An aspartate on a helix of the target, a CID domain-containing protein, marked the binding site, lying just ahead of a proline-rich loop. The binder was an antibody Fv. All structures and binding effects described here were predicted by computation, and none was measured in the laboratory.

Target sequence: MEAVKAFNNELYSLNEYKPPISKAKMTQITKSGIKAIKFYKHVVQSVEKFIQKCKPEYKVPGLYVIDSIVRQSRHQFGTEKDVFAPRFSKNIIPTFQHLYRCPSDDKSKIVRVLNLWQKNAVFKSDIIQPLLDMAAGIPPPSVTPVMSSSAAPVNNTTPGQSENTSLL

Starting design: VH: QVELVQSGAEVKKPGESLKISCKGSGYDFTKQHIGWVRQAPGKGLEWMGIIAPGLSRTNYSPSFQGQVTISADKSISTAYLQWSSLKASDTAMYYCATDSSGIFIFKYWGQGTLVTVSS VL: DIALTQPASVSGSPGQSITISCTGTSSDDGSLDLVSWYQQHPGKAPKLMIEDVSSRPSGVSNRFSGSKSGNTASLTISGLQAEDEADYYCSSANLSTANAVFGGGTKLTVL

Computed backbone of the complex, before any changes:
Amino acid sequence: MEAVKAFNNELYSLNEYKPPISKAKMTQITKSGIKAIKFYKHVVQSVEKFIQKCKPEYKVPGLYVIDSIVRQSRHQFGTEKDVFAPRFSKNIIPTFQHLYRCPSDDKSKIVRVLNLWQKNAVFKSDIIQPLLDMAAGIPPPSVTPVMSSSAAPVNNTTPGQSENTSLL
Amino acid sequence: QVELVQSGAEVKKPGESLKISCKGSGYDFTKQHIGWVRQAPGKGLEWMGIIAPGLSRTNYSPSFQGQVTISADKSISTAYLQWSSLKASDTAMYYCATDSSGIFIFKYWGQGTLVTVSS
Amino acid sequence: DIALTQPASVSGSPGQSITISCTGTSSDDGSLDLVSWYQQHPGKAPKLMIEDVSSRPSGVSNRFSGSKSGNTASLTISGLQAEDEADYYCSSANLSTANAVFGGGTKLTVL
């Protein structure tokens, strides 16, 4: 649990830096997360909570933390022994709902990461596809728009899928 | 390879209904979005909307919301564009195109379907 | 609604370089973050030439390049050839509203 506390301190120190975040800082956070691998569930939960609560300008840095940890874990332990990508996939839909609350000019950076993950098979297609649908204004079937003013409890009706573009 | 084959040219009168098709092959039809693009004679390209065929869910351009219906039948890898009552102003070339990026980058295009609406 | 403005026409001689502009509605709305360019010959479907501002798809000549500066995206065609005579469209998306837009198109004439 001391390793998790150290990771949380490194992760939340992102708030002290103006994006874009340096490679050195991302490397520090990544190494701290890997050191805490025995508690990988807590590491993933901490990243998910940071993304949920951080200011919009830190949404993309939070995504880059996910990517950096997963890439390092796959490199160091092999793709079959990586515990982080499978664990991040458990809450990937709500995590990306929060990530898409980034500044407009950062949304393309999120989609570029998704395309790289798909190309490199970091996550399975059926994990990535709903996240690409959300980018195109097509929310996943289980999403409710109660966080928004939209009258779209399920954005699936014809003609035109009226509440269709909300990423609530 | 990815291929989109559209239904043939149509000559219609105002008030008639029409459904044109776009059949995809060479890829998993449910893993790419299908967009529809209109081009009136001598005019530019206009995005009409996009469908996620796996969900049969559509996002329409505000200019075309309520004007057309976009649908898909994933069992036959086919997307559709449909009018309930054609107008002379619907005379145009209609293209379907794929987007696998989620950011409206249309890489593969159908050959187009010319729709002529005249009395 | 996002609008993309292109010149109606441009012309050049074989061997020259030409640039086609695409100007967004506002510099701070992200309208040019995801610019794509399409070439359309008469009677043919559009062909994707440039994606994501500057990336060339496989099979597109390196004579075609894209760039962005401020609120203007640019398509540059170097070493102009007769076959480059076509209509060119920029396209972008507003990811906040999940809407795609095409510019009005530019007719390129090779003299």

Binder residues carry the prefix H: (heavy chain) or L: (light chain), and target residues carry none. Numbering is sequential along each chain. Initially, the heavy chain met the aspartate, D133, and the neighbouring loop, while the light chain lay along the helix from S104 to R112.

## Mutant 1

G to R at position H:54 replaced a CDR-H2 glycine that had no steady target contact. With this substitution, affinity was predicted to increase, and the mutant became the running best. The arginine packed against Q129 and formed a salt bridge with D133, which probably accounted for the gain. The pose also shifted, and L:D33 gained a hydrogen bond to S108.

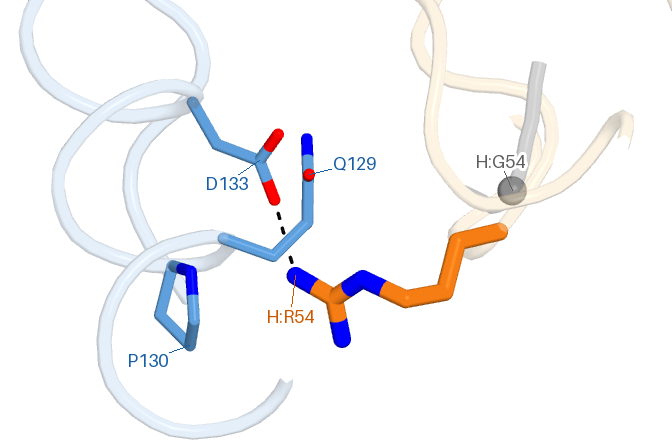
G to R at position H:54, with the old residue in gray, the new in orange, and target residues Q129, P130 and D133 in blue. The close-ups each come from a single predicted structure, whose polar contacts are dashed; the text goes by what most predictions agree on, which may be fewer bonds.

## Mutant 2

N to R at position H:59 altered a CDR-H2 residue that hydrogen-bonded to the A136 backbone and rested against G137. The substitution likely made a far looser binder than the running best, according to the prediction, and was dropped. The complex could not be modelled reliably. A long, charged side chain may have fitted poorly where a short amide had met the backbone.

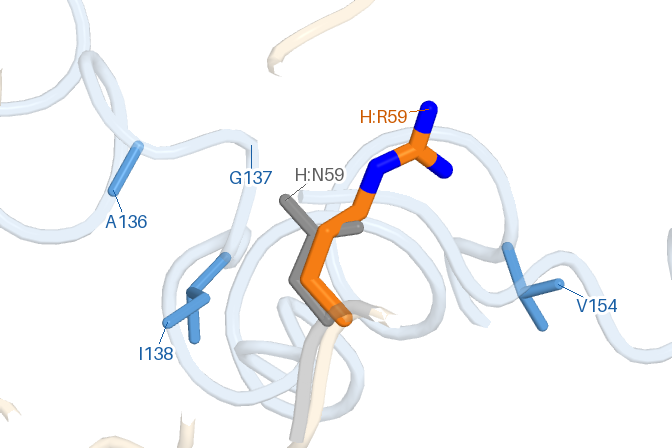
N to R at position H:59, near A136, G137 and I138.

## Mutant 3

H to R at position H:33 was combined with L to K at position H:55. The CDR-H1 histidine had hydrogen-bonded to D133, and the leucine had grazed D133 and I138. In the model, the pair rendered the binder much less sticky toward the target, and neither was kept. No dependable pose emerged, so the effects could not be separated, but adding positive charge near D133 was apparently not enough.

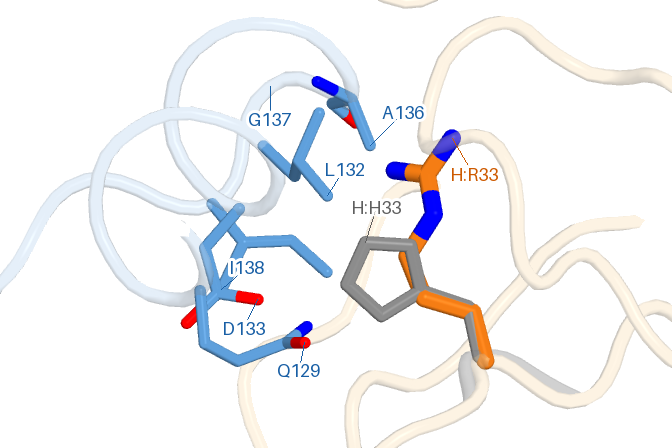
H to R at position H:33, overlaid on the earlier design's pose beside L132, D133 and A136.

## Mutant 4

A to I at position H:52 accompanied D to V at position L:33. The alanine had lain against I138, while the aspartate had a hydrogen bond to S108 and a backbone hydrogen bond to R112. Together the substitutions were predicted to make binding far worse, and they were discarded. The binding geometry was uncertain. Crowding at I138 and loss of the bond to S108 were both plausible causes.

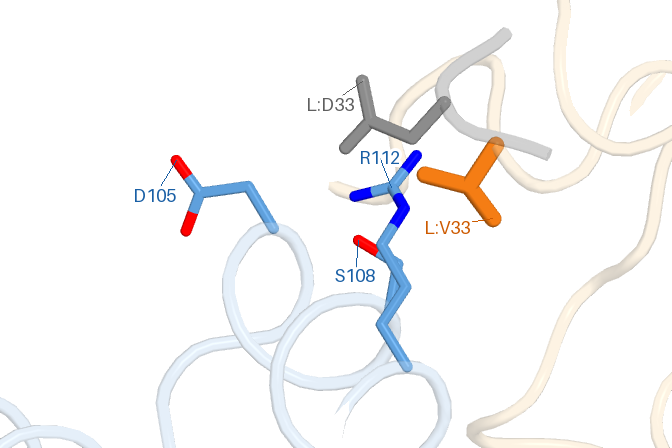
D to V at position L:33, overlaid on the earlier design's pose beside D105, S108 and R112.

## Mutant 5

R to N at position H:54 exchanged the arginine that engaged Q129 and D133. The substitution compromised predicted affinity, so the arginine stayed. Asparagine made no lasting contact, and a backbone hydrogen bond between H:G102 and A136 also disappeared. Like the original glycine, asparagine presumably lacked the reach and charge to pair with D133.

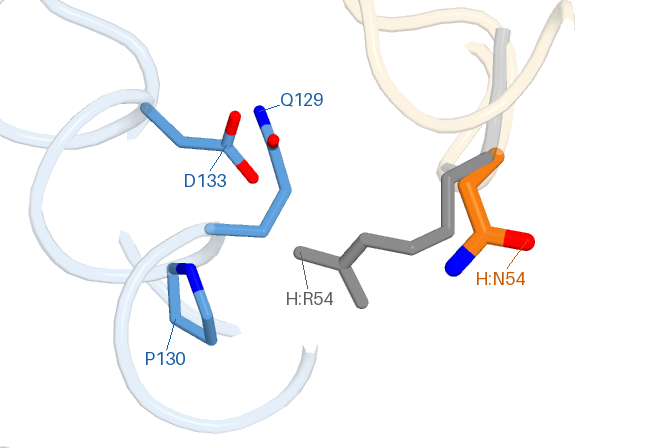
R to N at position H:54, near Q129, P130 and D133.

## Mutant 6

H to R at position H:33 and N to R at position H:59 replaced the hydrogen-bond partners of D133 and the A136 backbone, respectively. In simulations of the complex, this mutant was predicted to bind far less favorably than the running best and was set aside. It had no well-defined pose. The H:59 substitution had been damaging alone and could have explained the loss without any contribution from H:R33.

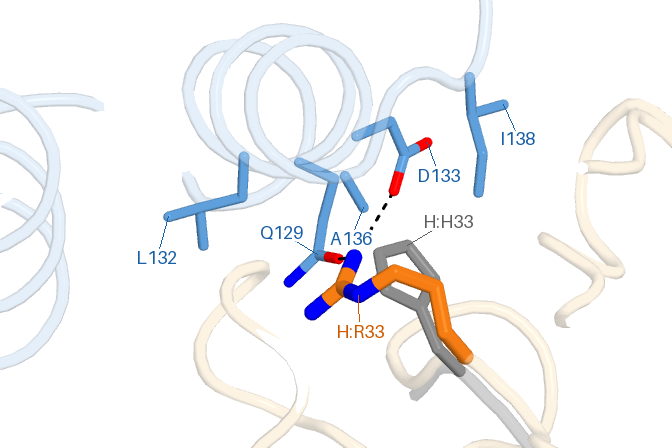
H to R at position H:33, near L132, D133 and A136.

## Mutant 7

A to F at position H:52 was paired with N to R at position H:59, changing residues that contacted the stretch from A136 to I138. With both in place, affinity was expected to fall sharply, and the running best stood. The binder could not be placed with confidence. Phenylalanine may have crowded I138, but the presence of H:R59 again obscured the other substitution's effect.

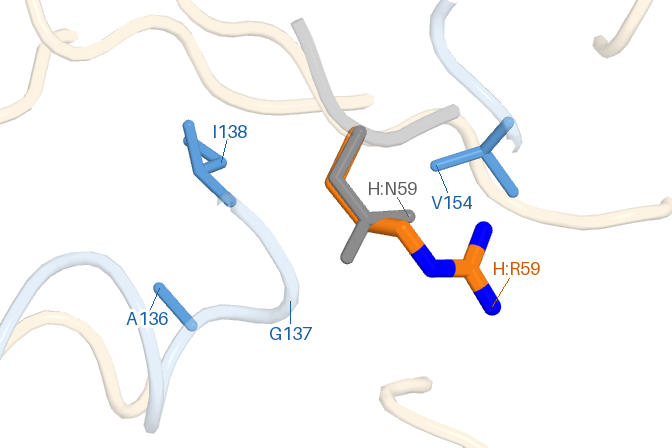
N to R at position H:59, overlaid on the earlier design's pose beside A136, G137 and I138.

## Mutant 8

T to Q at position H:30 came with R to L at position H:54. The threonine had only brushed Q129, whereas the arginine had packed against it and paired with D133. The computed result was a far looser binder than the running best, and neither substitution was retained. No trustworthy pose was obtained. Leucine's inability to form the salt bridge probably contributed, although the glutamine's share remained unknown.

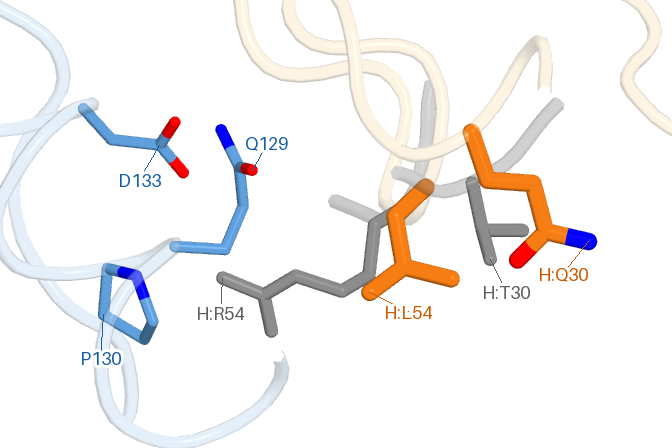
R to L at position H:54 and T to Q at position H:30, near Q129, P130 and D133.

## Mutant 9

H to Y at position H:33 enlarged the ring that hydrogen-bonded to D133. As modelled, the substitution left the binder less sticky, and histidine was kept. Tyrosine packed against L132, D133, A136 and I138 and hydrogen-bonded to both the side chain and backbone of D133. However, the pose shifted and L:D33 lost its bond to S108. Accommodating the larger ring may have cost more than the added contacts returned.

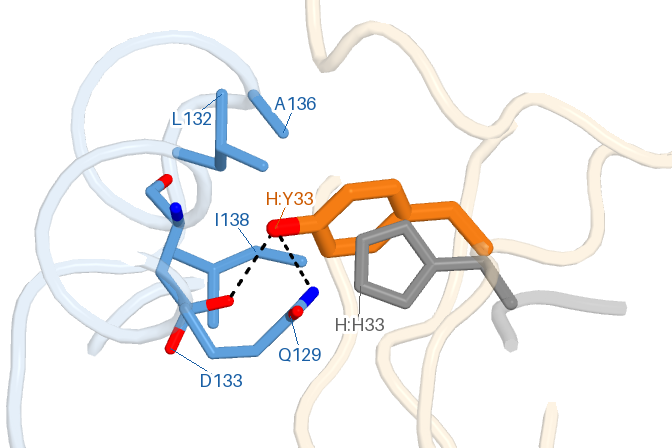
H to Y at position H:33, among L132, D133, A136 and I138.

## Mutant 10

I to L at position H:103 moved the branch point of a CDR-H3 side chain that sat against V111. The substitution was predicted to improve binding, giving a new running best. Leucine reached S108 as well as V111, and H:H33 gained packing against L132. The better fit apparently outweighed the loss of hydrogen bonds between H:G102 and A136 and between L:D33 and S108.

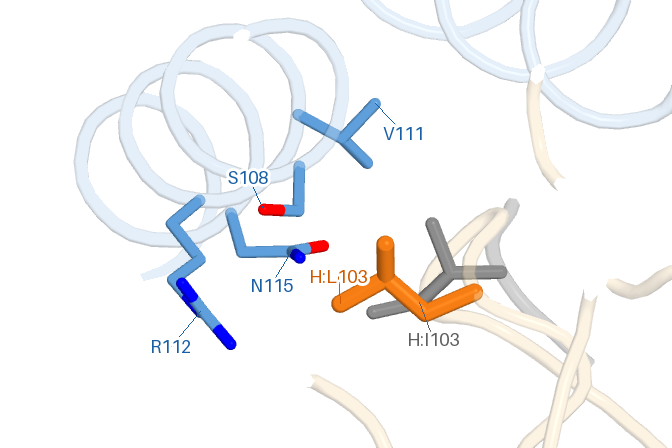
I to L at position H:103, near S108, V111, R112 and N115.

## Mutant 11

T to S at position H:58 removed a methyl group from a CDR-H2 residue in marginal contact with I138. The substitution boosted computed affinity and was carried forward. Serine touched I138 just as lightly, so the contacts did not explain the gain.

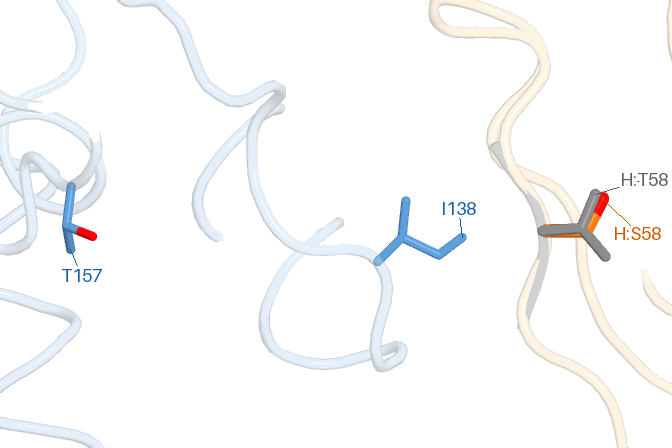
T to S at position H:58, with I138 and T157.

## Mutant 12

D to V at position L:29 and D to N at position L:33 removed two negative charges from CDR-L1. L:D29 had skimmed S104, while L:D33 had sat close to D105 and made a backbone hydrogen bond to R112. The mutant was predicted to bind more favorably than the running best and replaced it. L:N33 preserved the bond to R112, and L:V29 lightly touched D105. Reduced repulsion from D105 was the likely reason, though neither substitution was tested alone.

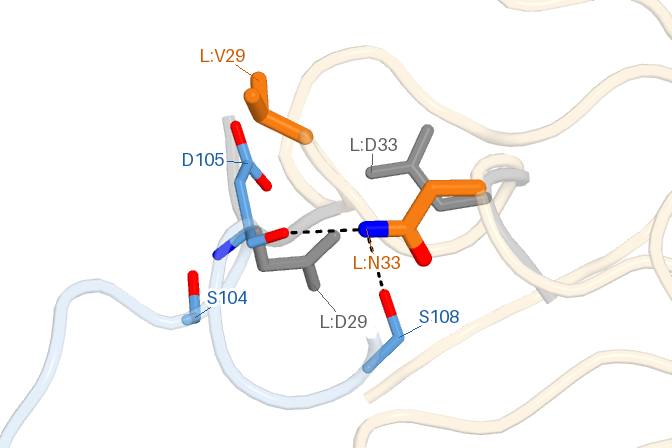
D to N at position L:33 and D to V at position L:29, near S104, D105 and S108.

## Mutant 13

K to I at position H:31 was combined with G to E at position H:102. The lysine had packed against S125, and the glycine had made glancing contact with V111, L132, A135 and A136. With these substitutions, affinity was predicted to drop steeply, and both were rejected.

H:I31 met Q129 through packing and a backbone hydrogen bond, while H:E102 scarcely reached N115. H:L103 traded S108 for A135 and A136, L:S96 gained a hydrogen bond to S104, and L:L95 lost its backbone bond to K107. A carboxylate may have been ill suited to the nonpolar patch around the glycine, but the H:31 change could also have contributed.

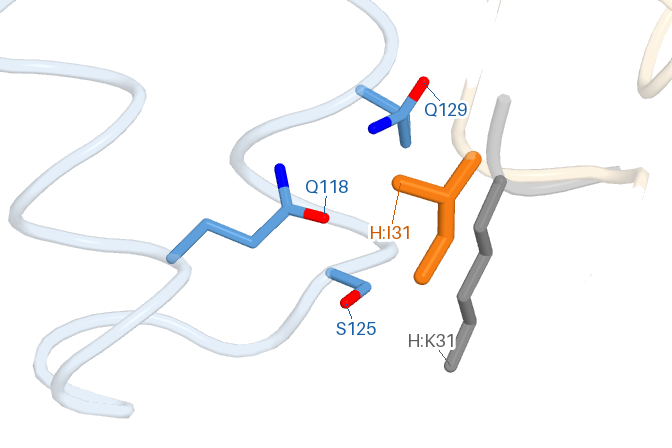
K to I at position H:31, near Q118, S125 and Q129.

## Mutant 14

L to I at position H:55 reshaped a side chain resting on P141. The binder was predicted to be neither appreciably tighter nor looser than the running best, and leucine was retained. Isoleucine also packed against P141, suggesting that the proline accepted either aliphatic shape.

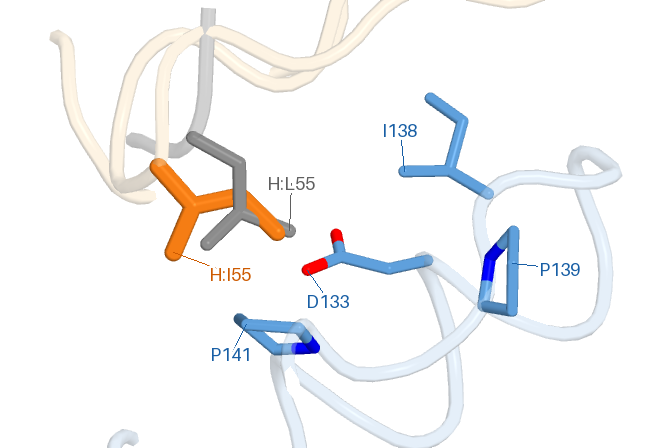
L to I at position H:55, near I138, P139 and P141.

## Overall best design and target preferences

The best design was mutant 12, with far better predicted binding than the start. It carried G to R at position H:54, T to S at position H:58, I to L at position H:103, D to V at position L:29 and D to N at position L:33.

Final sequence: VH: QVELVQSGAEVKKPGESLKISCKGSGYDFTKQHIGWVRQAPGKGLEWMGIIAPRLSRSNYSPSFQGQVTISADKSISTAYLQWSSLKASDTAMYYCATDSSGLFIFKYWGQGTLVTVSS VL: DIALTQPASVSGSPGQSITISCTGTSSDVGSLNLVSWYQQHPGKAPKLMIEDVSSRPSGVSNRFSGSKSGNTASLTISGLQAEDEADYYCSSANLSTANAVFGGGTKLTVL

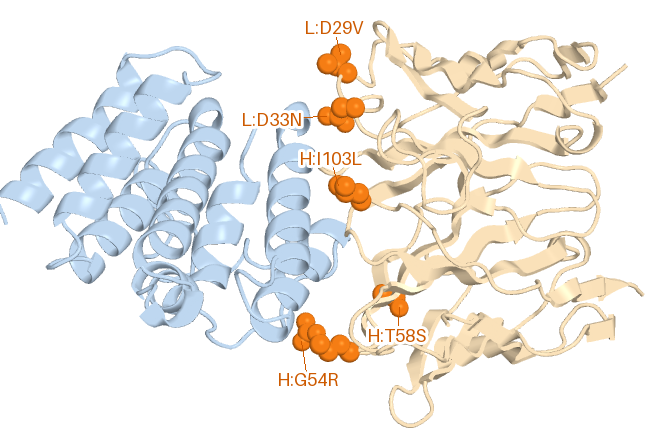
The final complex, with the target in pale blue, the binder in pale orange, and side chains differing from the start as orange spheres.

Around D133, the predictions favored a long, positive arginine at H:54 and histidine over tyrosine at H:33. From A136 to P141, they favored a short amide at H:59 and, for unclear reasons, serine at H:58, and accepted leucine or isoleucine at H:55. The small H:A52 against I138, H:R57 at the P139 backbone and H:F104 against A136 completed that surface.

Along the helix from S104 to R112, the predictions favored leucine at H:103 and, taken together, neutral residues at L:29 and L:33. L:L34 and L:L95 supplied nonpolar packing and L:D52 paired with R112, although these were never varied.

The predictions disfavored arginine at H:59 and removal of the arginine at H:54. Bulk at H:52, arginine at H:33 and glutamate at H:102 appeared only in poorly ranked double mutants, so the case for avoiding them was less certain.